# Tuning a nanobody against a Spo0A homolog

The starting design is a nanobody that sits against a largely helical face of the Stage 0 sporulation protein A homolog from Heliobacterium.

Target sequence: MPKKVLIVDNSQFMRLLLKKMLIGTEYVVHEASSGSEAIYLWKSIQPDIATVDISMPEMDGFETIKAIKVLYPGAKIIVCSARNHESTVDDALRAGAVDYLVKPITKEKLLSMLKKIL

Starting nanobody: QVQLVESGGGSVQAGGSLRLSCAASGSGFILLGVGWFRQAPGKEREGVAALRVERRTTYYANSVKGRFTVSLDNAKNTVYLQMNSLKPEDTALYYCAAVVLRFYPDGRESYYLYWGQGTQVTVSA

A model of the two together, with the target as the first chain:
Amino acid sequence: MPKKVLIVDNSQFMRLLLKKMLIGTEYVVHEASSGSEAIYLWKSIQPDIATVDISMPEMDGFETIKAIKVLYPGAKIIVCSARNHESTVDDALRAGAVDYLVKPITKEKLLSMLKKIL
Amino acid sequence: QVQLVESGGGSVQAGGSLRLSCAASGSGFILLGVGWFRQAPGKEREGVAALRVERRTTYYANSVKGRFTVSLDNAKNTVYLQMNSLKPEDTALYYCAAVVLRFYPDGRESYYLYWGQGTQVTVSA
């Protein structure tokens, strides 16, 4: 079965960018534009991994991760952030993320992360 | 709004048992799942057990598997954590967290995460 990647970001541009990085790969890409949409879609998609953006002005991304981990404790979530401050990394891991990517995200970094975790 | 109330904490000797309760109250929501978390002094909060309501799917951390059981009383909107064969290492503040789907008069639906205030469990040697 192809591995399923759910990209969660409220920016259509960022979702398109990440989706384009995965064109031609073994991954099947799904998108969610909000935390609530990600939670709603998780049941039907059963993604193997998700990327969740927390660079938004509001802290919706961490609450989304926590809710998904309550419902699906085995969920694998990578946090994407414009900031690499130690406190941001710690908060991502405390929310239940398995790893963390700093923007700008390159195709090589994304694929390496997916291969490492999946 | 939705409120979570934990109860059932206390002190017990090693090998003993306790049953924690997490009661969800309020209106205009459907309970989707509950997780139990614990935080020992000087340690990070960790997930202990979880239950998804739809199919009563459960999950347990390796450290408690076989000793703890999570269950649901749907009529009371209450999730229980039965803790057996308790060890001093289980000493912690235990929290429940609930994911709910809320319905609004305008037809909107949204997901929310609520946390309880915590209940202390102390296991003496």

Residues are numbered sequentially along each chain, not by an antibody scheme. Every structure and binding effect here is computed, not measured.

The nanobody's CDR3 loop lies across target residues S36, I39, Y40, K66, A67, V70 and L71. CDR2 meets target K43 and the stretch from L71 to P73, while the framework reaches target V70 and R94. Each step makes replacements in the working design, the best nanobody so far, and is compared with it.

## Step 1: R52N and Y111F

R52, in CDR2, hydrogen-bonds to the backbone of target L71 and rests against L71 and Y72. Y111, in CDR3, lies on target S36, I39 and Y40. What happens when the first shrinks and the second loses its hydroxyl?

The variant is predicted to bind about as well, so the working design stays. N52 keeps the hydrogen bond and F111 covers the same patch, suggesting that neither the charge nor the hydroxyl is essential.

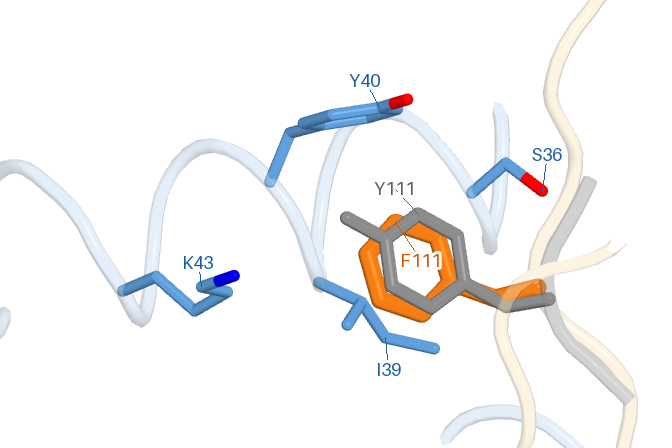
Y111F beside target S36, I39, Y40 and K43, with the old side chain gray, the new one orange and the target blue. The close-ups each come from a single predicted structure, whose polar contacts are dashed; the text follows the consensus of the predictions, so the two can differ.

## Step 2: Y111N and L113Y

Y111 covers target S36, I39 and Y40, and its CDR3 neighbor L113 leans on target K66. Can the aromatic ring move from one position to the other?

This pair is predicted to bind far worse and is dropped. No reliable pose emerges. Asparagine may cover too little of the patch, or tyrosine may crowd position 113.

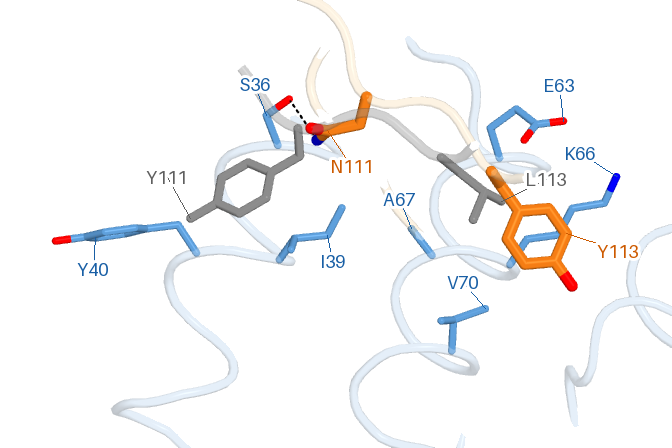
L113Y and Y111N with target S36, I39, Y40, E63, K66, A67 and V70.

## Step 3: E54F and Y59K

In CDR2, E54 forms a salt bridge with target K43, and Y59 rests on target P73. How do a ring at 54 and a positive charge at 59 fare?

Predicted binding is much worse, and both are discarded. The complex cannot be modelled confidently. Phenylalanine cannot form the salt bridge, a plausible cost, though K59 may share the blame.

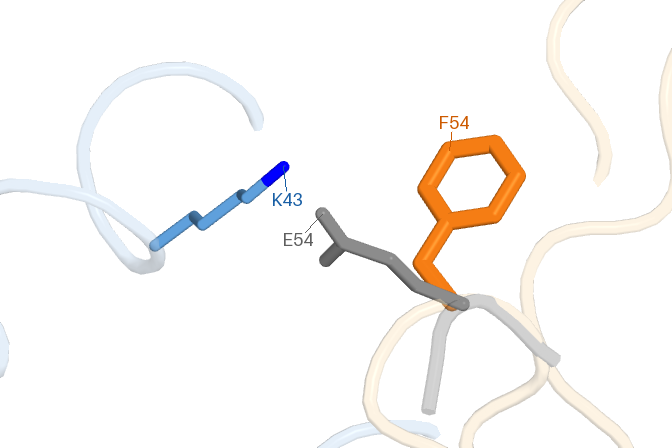
E54F near target K43, laid onto the earlier design's pose.

## Step 4: G33V and L113M

G33, in CDR1, only grazes target V70 and L71, while L113 contacts target K66. Does more reach help at these positions?

The variant is predicted to bind far worse and is set aside. Its placement is uncertain, but valine may need room or a backbone shape that glycine's position does not offer. Methionine's share is unknown.

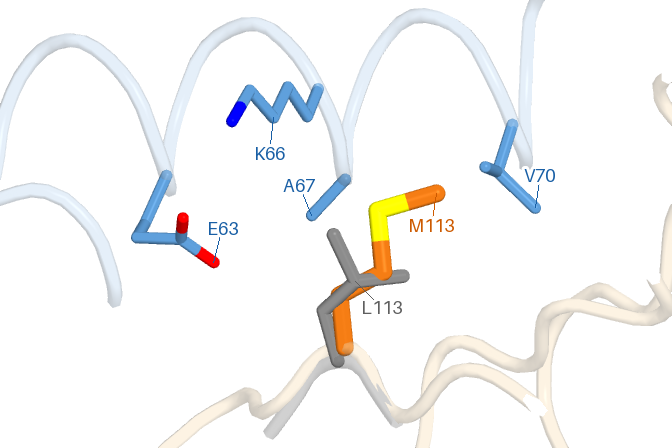
L113M overlaid on the earlier pose, with target E63, K66, A67 and V70.

## Step 5: L32E

L32, in CDR1, just brushes target L71. What does an acid do in its place?

It is predicted to bind better, and L32E enters the working design. E32 forms a salt bridge with target K43, while E54 loses its own, and Y111 gains a backbone hydrogen bond to target S36. A little-used leucine has become a charge partner, which probably explains the gain.

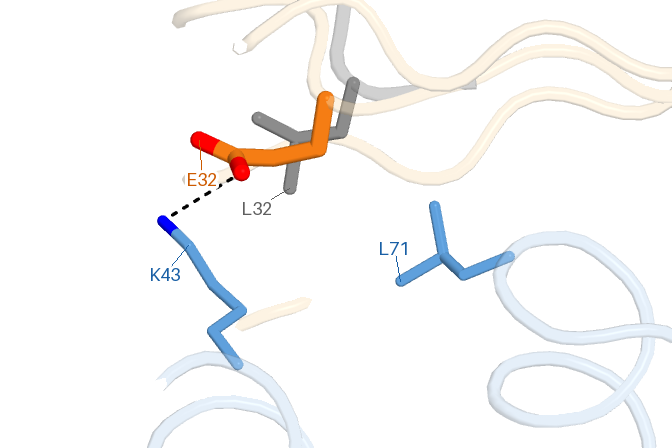
L32E with target K43 and L71.

## Step 6: Y59F and V99I

Y59 sits on target P73, and V99, in CDR3, nestles against target A67, V70 and L71. How much do one hydroxyl fewer and one methylene more matter?

Together they are predicted to bind far worse, and neither is kept. There is no trustworthy pose to inspect. Valine may already fill its hydrophobic niche, but the two effects cannot be separated.

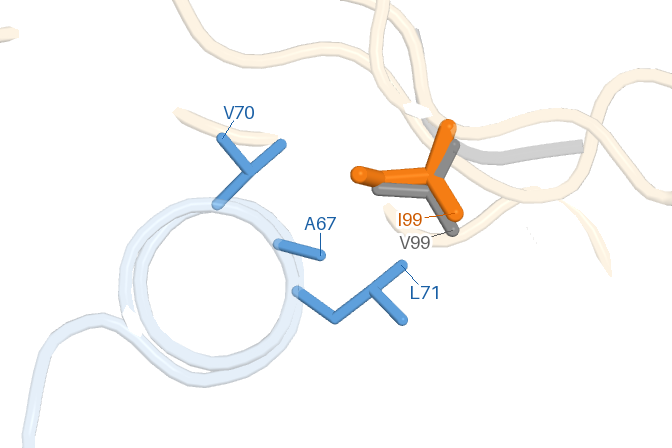
V99I with target A67, V70 and L71.

## Step 7: R52N and Y112A

R52 still touches target L71 and Y72, whereas Y112, in CDR3, has no consistent target contact. What comes of trimming both?

The trimmed nanobody is predicted to bind better and becomes the working design. N52 holds the bond to the target L71 backbone, and A112 lightly touches target M59. Nanobody R55 now rests on target Y72, E44 packs against target R94, and E54 regains its bridge to target K43. Less bulk may let the loops settle, though neither replacement is tested alone.

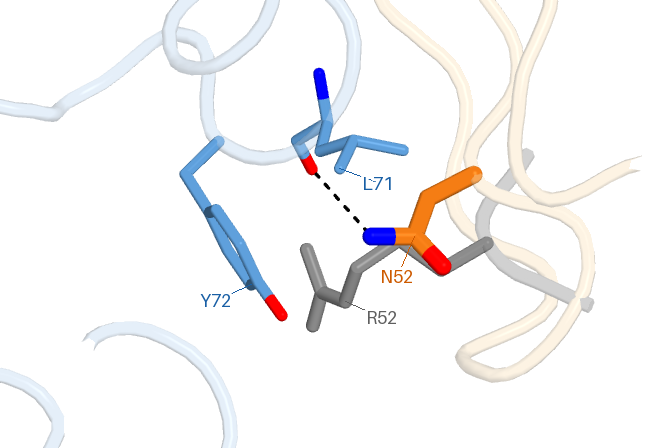
R52N with target L71 and Y72.

## Step 8: L101Y and S110F

In CDR3, L101 skims target Y40 and S110 now skims target S36. Will aromatic rings make more of these contacts?

Predicted binding is essentially unchanged, so the working design stands. Y101 finds no lasting contact, and F110 still only grazes target S36. The added bulk apparently buries little surface.

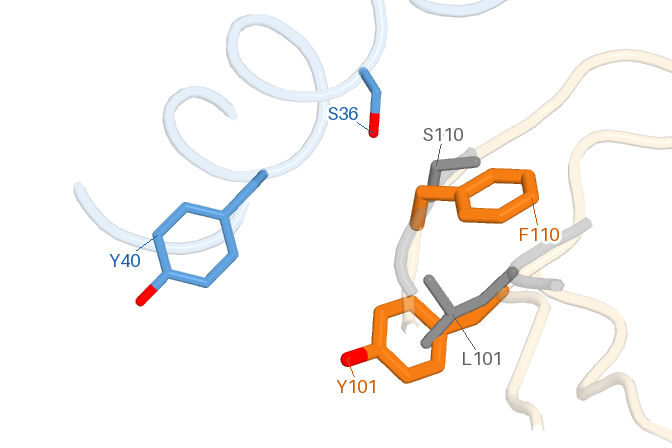
S110F and L101Y with target S36 and Y40.

## Step 9: N52M and A112I

N52 hydrogen-bonds to the target L71 backbone, and A112 brushes target M59. Do larger hydrophobic side chains suit them?

This variant is predicted to bind much worse and is left behind. M52 lies against target L71 and Y72 without the hydrogen bond, and I112 makes no stable contact. R55 also loses target Y72, and L113 loses target E63. The missing bond, which arginine and asparagine both supply, is a likely contributor.

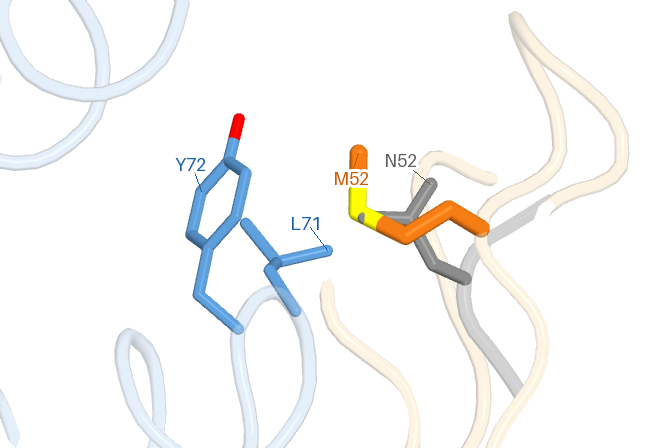
N52M with target L71 and Y72.

## Step 10: Y59S and G107P

Y59 rests on target P73, while G107, in CDR3, makes no regular contact. What do a small serine and a rigid proline bring?

The pair is predicted to bind better, and both are carried forward. S59 still touches target P73, P107 lies against target Y40, and framework contacts form with target K66 and R94. Meanwhile N52's packing on target L71 and a Y111 hydrogen bond to target K43 disappear. Proline may stiffen the loop while stacking on the aromatic ring, but serine could contribute too.

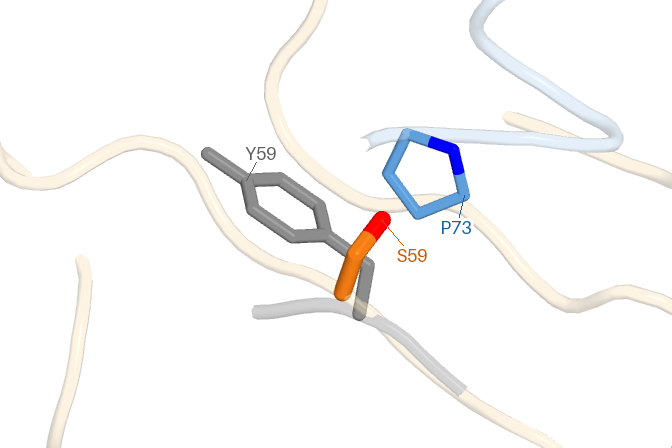
Y59S with target P73.

## Step 11: S59N

S59 contacts target P73. Does a slightly larger polar side chain make a difference?

The nanobody is predicted to bind about equally well, and serine stays. N59 touches the same proline, so either small polar residue seems adequate.

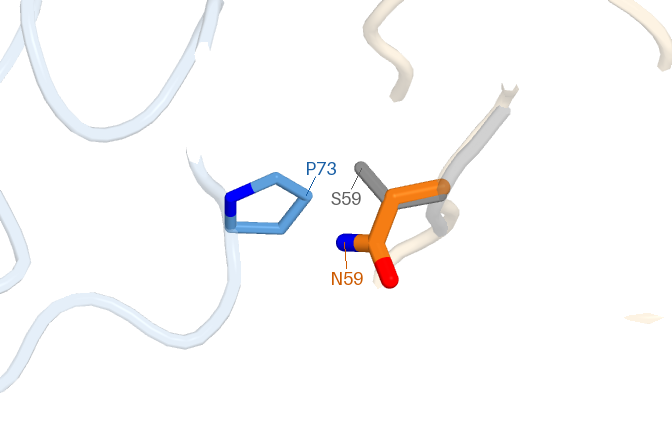
S59N with target P73.

## Step 12: G33V and Y111K

G33 lies at the edge of target V70 and L71. Y111 covers target S36, I39 and Y40, with a backbone hydrogen bond to S36. How do valine and lysine fit?

They are predicted to bind far worse and are not adopted. No dependable pose results. Lysine lacks a flat ring and could be repelled by target K43, but G33V also featured in the loss at step 4.

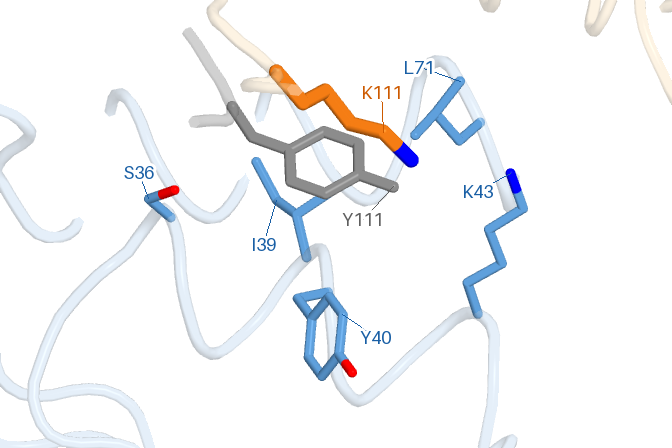
Y111K on the earlier design's pose, with target S36, I39, Y40, K43 and L71.

## Step 13: R56G and E109Y

R56, in CDR2, has no persistent contact. E109, in CDR3, hydrogen-bonds to target S34 but sits near the like-charged target E37. What follows from removing both charges?

The prediction hardly moves, and neither replacement is retained. G56 stays out of contact, and Y109 merely grazes target S36. Losing the hydrogen bond may offset relief from repulsion.

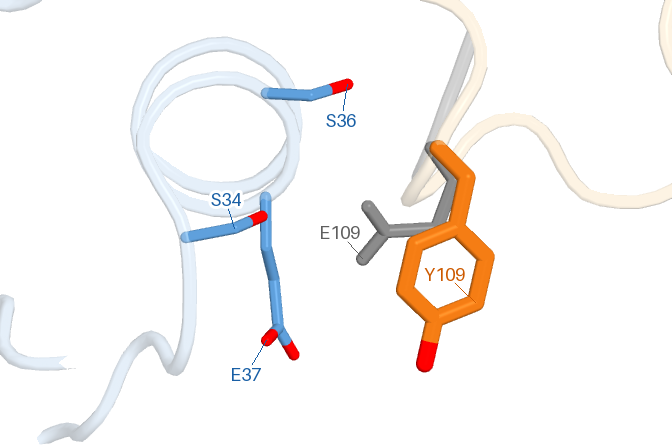
E109Y with target S34, S36 and E37.

## Step 14: E32Q and L113Q

E32 pairs with target K43, and L113 now lies against target E63 and A67. Can glutamine serve at both positions?

The variant is predicted to bind worse, so the working design remains. Q32 loses the salt bridge, while Q113 hydrogen-bonds to target E63 and to the backbones of E63 and A67. Those bonds apparently do not repay the loss of the charge pair and the hydrophobic leucine.

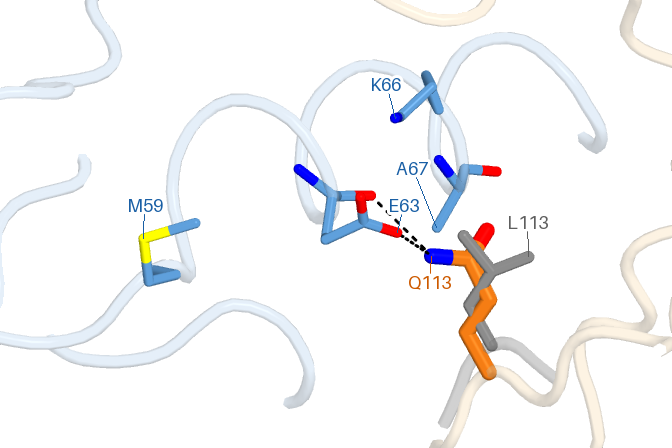
L113Q with target M59, E63, K66 and A67.

## Step 15: G33S and L113Y

G33 borders target V70 and L71, and L113 rests on target E63 and A67. What about serine at the first and tyrosine at the second?

The combination is predicted to bind far worse and is rejected. Its pose is unreliable. Every variant altering either position has lost ground, which suggests tight fits, although neither is ever changed alone.

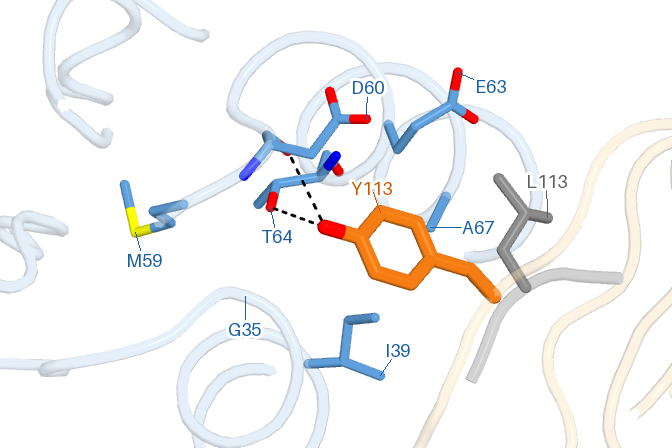
L113Y with target G35, I39, M59, D60, E63, T64 and A67.

## What this target wants

The best design comes from step 10 and carries L32E, R52N, Y59S, G107P and Y112A. It is predicted to bind far better than the start, with a confidently modelled interface.

Final nanobody: QVQLVESGGGSVQAGGSLRLSCAASGSGFILEGVGWFRQAPGKEREGVAALNVERRTTSYANSVKGRFTVSLDNAKNTVYLQMNSLKPEDTALYYCAAVVLRFYPDPRESYALYWGQGTQVTVSA

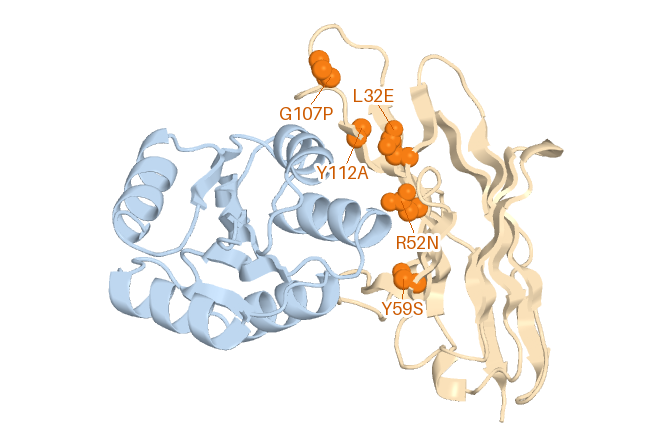
The final complex, with the target pale blue, the nanobody pale orange and side chains that differ from the start as orange spheres.

The predictions favor acids at nanobody positions 32 and 54, facing target K43, with the clearest evidence for E32. They favor a side chain at 52 that hydrogen-bonds to the target L71 backbone, and a small polar residue at 59. In CDR3, the favored set is V99 on target A67, V70 and L71, an aromatic ring at 111 over target I39 and Y40, P107 against target Y40, a small residue at 112 and L113 against target E63 and A67. Framework residues E44 and E46 add modelled salt bridges to target K66 and R94, though neither is varied.

Because most replacements come in pairs, the warnings are tentative. The predictions disfavor a side chain at 33, extra bulk at 99, a nonaromatic residue at 111, replacing L113, and giving up the salt bridges to target K43 or the hydrogen bond at 52.